Improving a nanobody against a Vulcanisaeta DUF1292 protein

The target is a DUF1292 domain-containing protein from Vulcanisaeta. Its site combines aromatic and aliphatic side chains from helices and strands with a stretch rich in alanine and glutamate.

Target sequence: MRIINYDKLMNFIRSNPQYEFRETEGTVELLFHAPSEEEAAGTEDVNDEAGPMIIVLFTKRGDELVPREAWIERGGSRQRMSVDELDTWLEFVDMYT

Starting nanobody: QVQLVETGGGLVQPGGSLRLSCTASGFFFSVYYMNWVRQAPGKGLEWLSGIFHLGPITYYADSVKGRFTISRDNAKNTLYLQMNSLQPDDTAVYFCARDEGVFYSGEFAYWGQGTQVTVSS

Here is the predicted structure of the unmutated complex.
């Protein structure tokens, strides 16, 4: 599990329209929008069905964010995901911001 | 500089199996959406499969679903395509391709040299 600086993550997220985040009392949710099957295949006839979404819950600890839980959401159902799968991505964000 | 090198192609009989590998260098492999595409003789490019950089999220063209399996090993900077139940129509040059963006963008900027797969009795 990798901890990330709040400002570093937010600066990275702002330059990437694929991201969505929500901030509430002491927490941040980060949403990763994966392509739909139609988008991945490059078809022009994309329906309105959304692709899978990865949701990561962070808690705030000073100026840092600690990942707590992660899920893959598809069609209204959720499958739990290990937060350790984010480590390489967070390392990349930390190096580039 | 970005490099992608495919290996594992060859001649197989119908019904046979091959595993393709794509070794990446010159970029942070583990944060990119990666893809396999192929080009049959006299045909255009056909996207086959993609793998998202987060979670077990994979995508397949209908023509290969159930027969092909994409995977990656981020520690080895390597993308794989396991191809089973190969048929003559699978004869093509197979390329791995990196998406343009750190996440999905839908545009491929970098391609390997390709590896020939020939399915013939």
């Amino acid at each position: 599990m990798r901890i990330i600086n709040y400002d570093k993550l937010m600066n990275f997220i702002r330059s990437n329209p694929q991201y969505e985040f929500r901030e509430t009392e002491g927490t941040v949710e980060l949403l990763f929008h994966a392509p739909s099957e139609e988008e991945a295949a490059g078809t022009e006839d994309v329906n309105d069905e959304a692709g899978p979404m990865i949701i990561v819950l962070f808690t705030k600890r000073g100026d840092e964010l600690v990942p707590r839980e992660a899920w893959i959401e598809r069609g209204g159902s959720r499958q739990r995901m290990s937060v350790d799968e984010l480590d390489t991505w967070l390392e990349f964000v930390d190096m580039y911001t | 500089q970005v490099q992608l090198v495919e290996t594992g192609g060859g001649l197989v009989q119908p019904g046979g199996s091959l595993r393709l590998s794509c070794t990446a260098s010159g970029f942070f492999f583990s944060v990119y959406y990666m893809n396999w595409v192929r080009q049959a003789p006299g045909k255009g490019l056909e996207w086959l499969s993609g793998i998202f950089h987060l979670g077990p999220i994979t995508y397949y063209a209908d023509s290969v679903k159930g027969r092909f399996t994409i995977s990656r090993d981020n520690a080895k900077n390597t993308l794989y395509l396991q191809m089973n139940s190969l048929q003559p129509d699978d004869t093509a040059v197979y390329f791995c391709a990196r998406d343009e963006g750190v996440f999905y963008s839908g545009e491929f900027a970098y391609w390997g040299q390709g590896t020939q797969v020939t399915v013939s009795s």

Numbering is sequential along each chain, and residues belong to the binder unless marked as the target's. At the start, CDR1 lies against target T88, W89 and F92, CDR2 covers target A34, P35 and I54, and CDR3 reaches target F12, Q18 and E39. All structures and outcomes here are computed, not measured, with each effect drawn from a comparison of predicted interfaces.

1. The variant with V31Y, L54Y, Y59L and Y104V is predicted to be a much worse binder than the starting design, which remains the running best. It cannot be placed reliably, so only the old contacts offer clues. Y59 and Y104 hydrogen-bond to the backbone of target P35 and E39, respectively, which leucine and valine side chains cannot do. The new tyrosines may also crowd their hydrophobic surroundings.

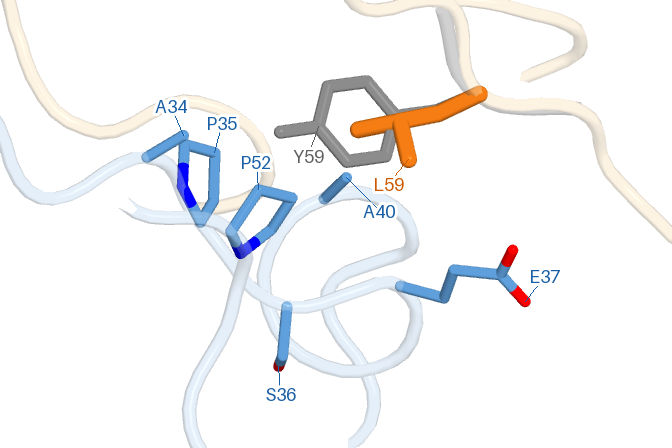
Y59L laid onto the earlier pose near target P35, E37 and A40, with the old side chain gray, the new one orange and target residues blue. Dashes in these pictures mark polar contacts in a single prediction; the discussion ignores those that don't recur across predictions.

2. Summary for F52Y with F103G: a predicted improvement. Y52 keeps the ring contacts with target A34, P35 and I54 while adding a hydroxyl. G103 gives up packing against target F12, Y19 and W89, and the salt bridge from K65 to target E37 disappears. These contacts do not explain the gain. Both replacements are carried forward.

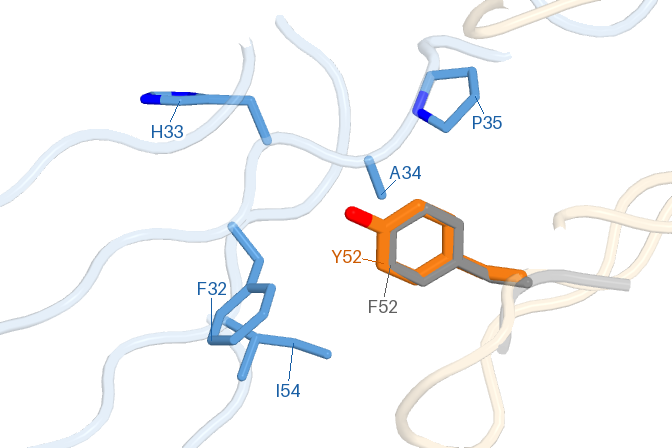
F52Y beside target A34, P35 and I54.

3. According to the structural model, P56Y with Y59I greatly decreases binding. In the running best, P56 touches target I72 and its backbone bonds to target R74, while Y59 lies along target P35, E37 and A40. The variant has no dependable pose, but isoleucine cannot supply the hydrogen bond of Y59, and removing proline may reshape CDR2.

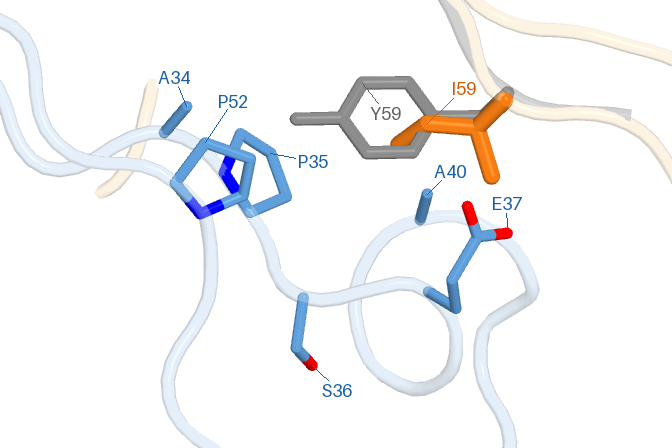
Y59I laid onto the earlier pose near target P35, E37 and A40.

4. Once Y33I, Y52M and G103Y are in the sequence, affinity is expected to be much lower. M52 retains target A34 and P35 but trades target I54 for target F32. Neither I33 nor Y103 finds a lasting contact, and V31 leaves target W89. A flexible methionine may support this surface less well than a flat ring.

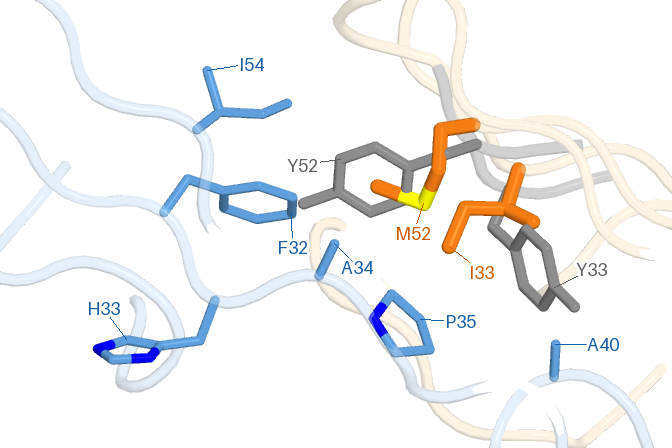
Y52M and Y33I with target F32, P35, A40 and I54.

5. The variant carrying Y52Q, L54F, P56E and Y104H loses a great deal of predicted affinity. Its placement is uncertain, so the cause is too. Glutamine removes the ring lying on target A34, P35 and I54, phenylalanine adds bulk where L54 meets target F32, and glutamate brings negative charge toward an already acidic site.

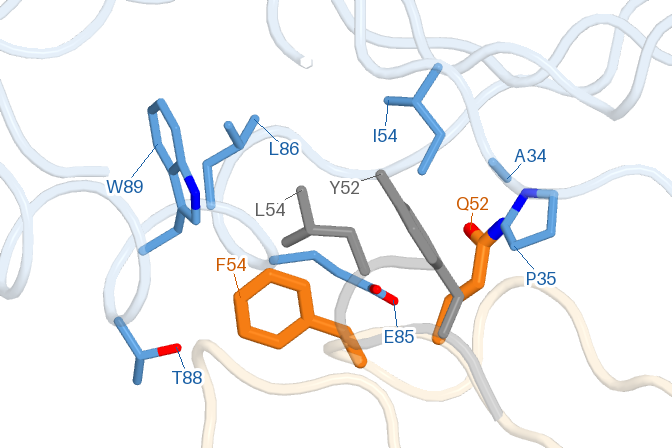
L54F and Y52Q laid onto the earlier pose near target P35, I54 and W89.

6. Engineered into the running best, Y52V and G55S loosen modelled binding. V52 touches target F32 in place of target A34, P35 and I54, and S55 lacks the backbone hydrogen bond that glycine makes to target E85. New contacts elsewhere, including a bond from H53 to target Y19, apparently do not compensate.

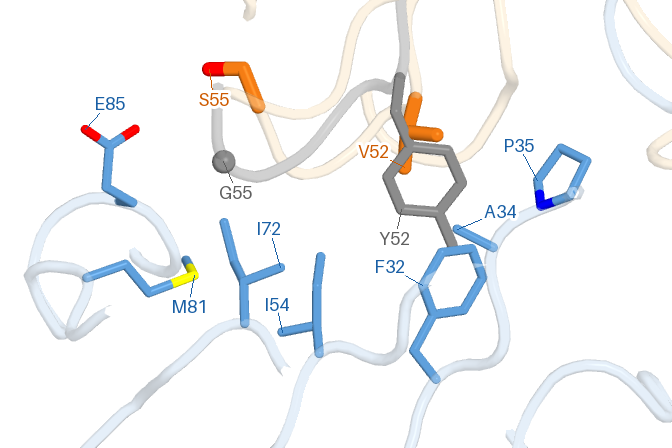
Y52V and G55S with target F32, I54 and E85.

7. The variant with V31W, P56V, Y59N and Y104I is computed to be a far worse binder than the running best. No trustworthy pose emerges. Tryptophan may be too large for the space V31 occupies against target W89 and F92, and asparagine is probably too short to reproduce the contacts of Y59.

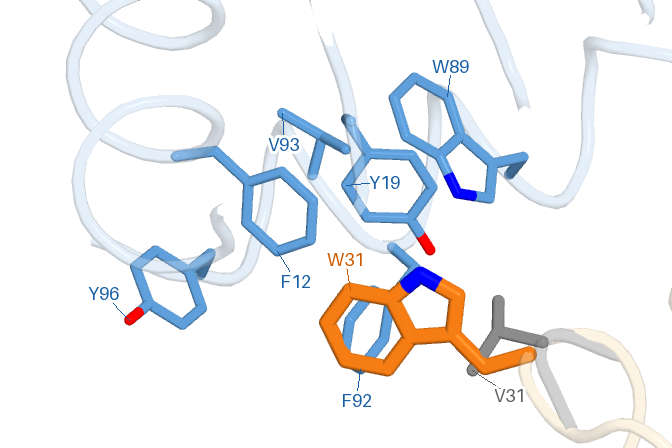
V31W laid onto the earlier pose near target W89 and F92.

8. Summary for V31I with H53F: a computed improvement. I31 touches target W89 and F92, as valine does. H53 only grazes the target, whereas F53 settles against target F32 and W89, and neighbouring L54 gains target L86. A nonpolar ring plausibly suits this aromatic patch better than histidine, though the replacements are not tested separately. Both are kept.

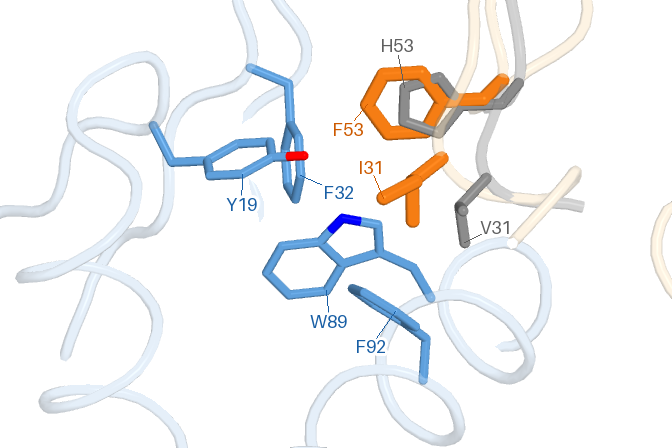
V31I and H53F with target F32, W89 and F92.

9. According to the model, F28T, I31V and F108M together increase binding. T28 keeps target F92 but lets go of target Y96, the restored V31 touches target T88, W89 and F92, and position 108 has no persistent contact before or after. The contacts give no clear reason for the gain. All three replacements enter the running best.

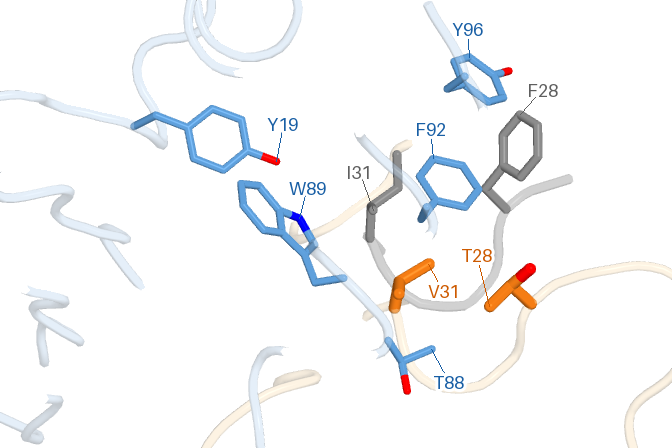
I31V and F28T with target T88, W89, F92 and Y96.

10. With G55A, P56G, E100S and V102P in the sequence, predicted affinity is higher. Where glycine only brushes the surface, A55 rests on target I54 and I72 and bonds through its backbone to target E85. P102 keeps valine's contacts with target F12, Q18 and F92 and may stiffen CDR3, while S30 gains a hydrogen bond to target T88. G56 and S100 make no stable contact, although removing a glutamate could ease repulsion from the acidic target. All four are carried forward.

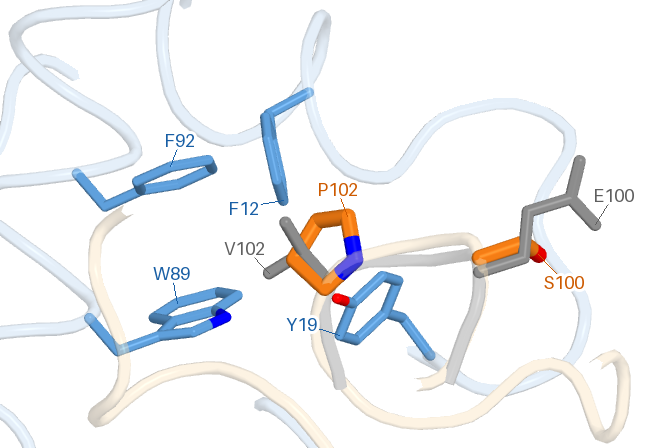
V102P and E100S with target F12, Y19, W89 and F92.

11. The S30H, V31N and Y32W variant loses predicted affinity sharply. H30 still bonds to target T88, N31 adds a bond to the backbone of target W89, and W32 finds no steady partner. However, T28 comes off target F92 and P102 off target F12. An added hydrogen bond may not repay the cost of putting a polar amide on an aromatic surface.

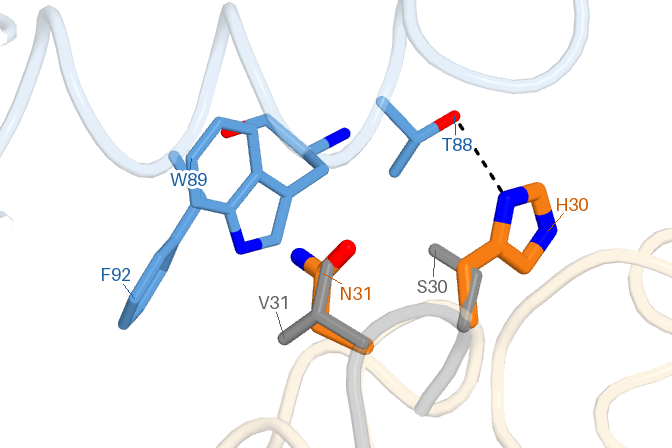
V31N and S30H with target T88, W89 and F92.

12. Engineered into the running best, T28Y and Y104I are predicted to loosen binding. Y28 reaches target M95 as well as target F92. I104, though, loses the tyrosine's packing on target P35 and its hydrogen bonds with target Q18 and E39, and S30 no longer bonds to target T88. These losses seem to outweigh the wider reach.

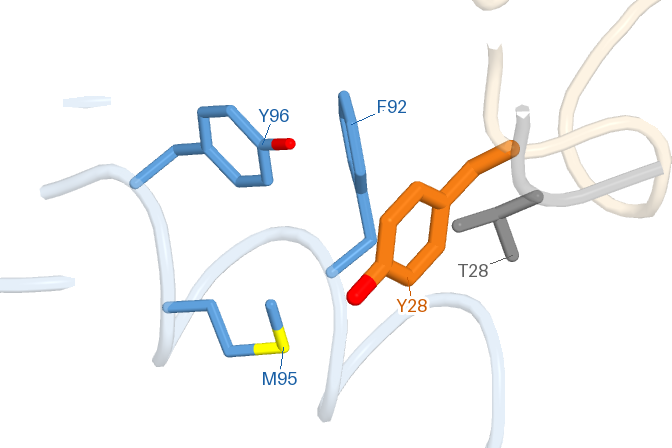
T28Y with target F92, M95 and Y96.

13. The Y32W and Y52F variant is modelled as a much worse binder than the running best. W32 has no lasting contact, while F52 keeps the tyrosine's partners and adds target H33. The losses lie elsewhere: S30 parts from target T88, and L54 from target E85 and L86. Either replacement might be shifting the loops indirectly.

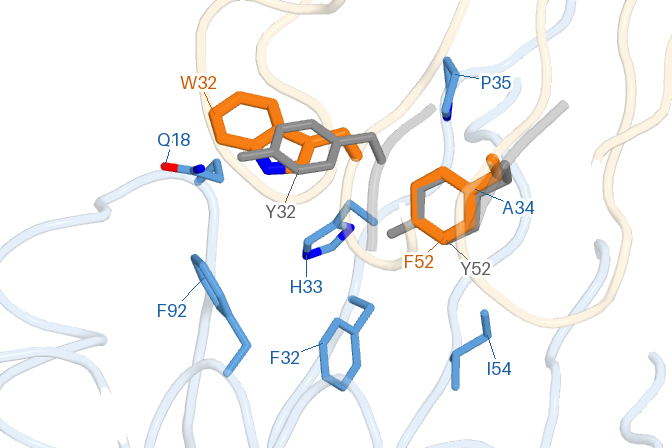
Y52F and Y32W with target H33, P35, I54 and F92.

14. Summary for Y33F with Y52D: a large predicted setback. F33 makes firmer contact with target P35, but D52 hardly reaches target A34 and I54, and contacts made by S30, L54 and P102 fall away. A short, charged aspartate is probably a poor substitute for a ring on this nonpolar patch.

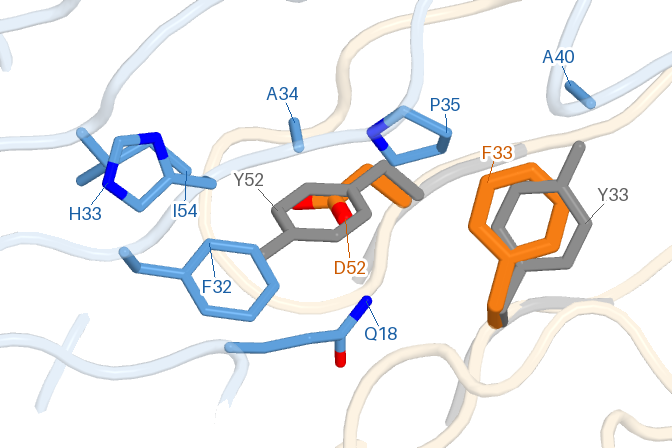
Y52D and Y33F with target A34, P35 and I54.

15. According to the model, T28Y, Y52F and G106P decrease binding. Y28 adds target E91 and M95, F52 adds target H33, and position 106 stays without a stable contact. Yet P102 and Y104 both lose their backbone bonds to target Q18, perhaps because proline restricts a CDR3 shape that glycine allows.

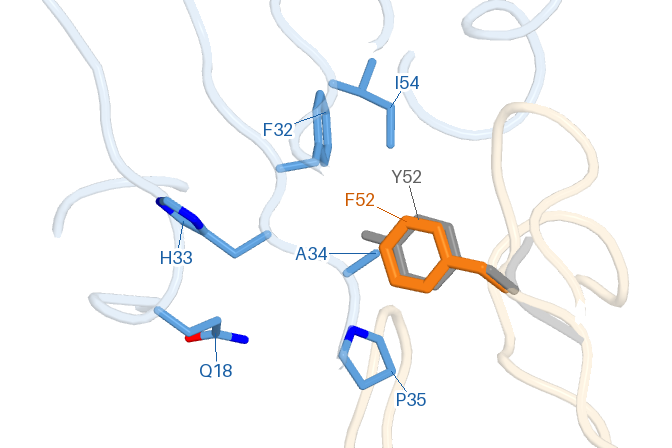
Y52F with target Q18, H33, A34, P35 and I54.

16. Once Y52F and P102I are in the sequence, affinity is expected to be lower. F52 again adds target H33. I102 gains a backbone bond to target Y19 but loses target F12, and Y104 loses its bond to target Q18. Every variant with Y52F fares worse, which suggests that the hydroxyl helps, although no hydrogen bond accounts for it and the replacement is never tested alone.

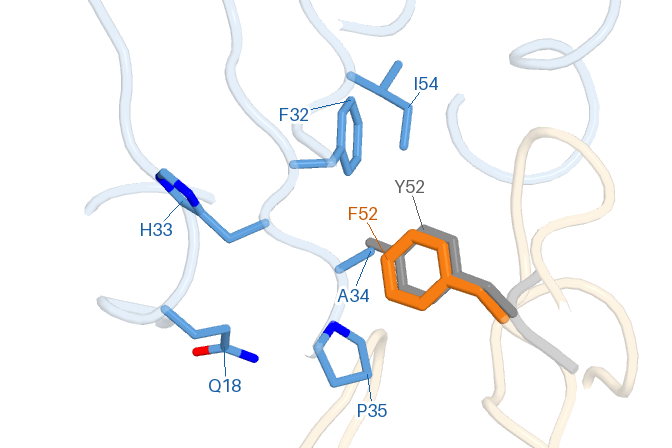
Y52F beside target F32, H33, P35 and I54.

The overall best design comes from trial 10 and is predicted to bind far better than the start, with a confidently modelled interface. It carries F28T, F52Y, H53F, G55A, P56G, E100S, V102P, F103G and F108M.

Final sequence: QVQLVETGGGLVQPGGSLRLSCTASGFTFSVYYMNWVRQAPGKGLEWLSGIYFLAGITYYADSVKGRFTISRDNAKNTLYLQMNSLQPDDTAVYFCARDSGPGYSGEMAYWGQGTQVTVSS

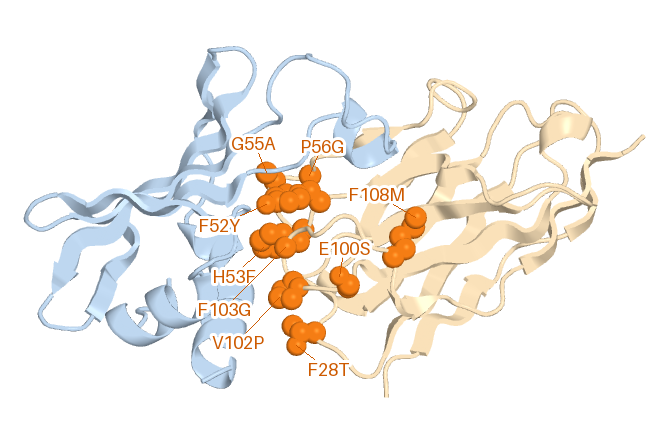
The final complex, with the target pale blue, the binder pale orange and side chains that differ from the start as orange spheres.

The predictions favor a largely hydrophobic CDR2: tyrosine at 52 on target A34, P35 and I54, phenylalanine at 53 on target F32 and W89, leucine at 54 beside target F32 and L86, and a small alanine at 55 against target I54 and I72. They favor compact residues around target T88 and F92, namely T28, a hydrogen-bonding S30, and nonpolar V31 and P102. Tyrosines at 59 and 104 combine packing with bonds to the target's backbone, while framework W47 covers target A40 and A41 and K65 pairs with target E37.

The predictions disfavor variants that put nonaromatic residues at 52, remove the tyrosine at 59 or 104, place a large aromatic or polar residue at 31, or introduce tryptophan at 32. Because every trial combines replacements, each of these preferences is an inference from groups of changes.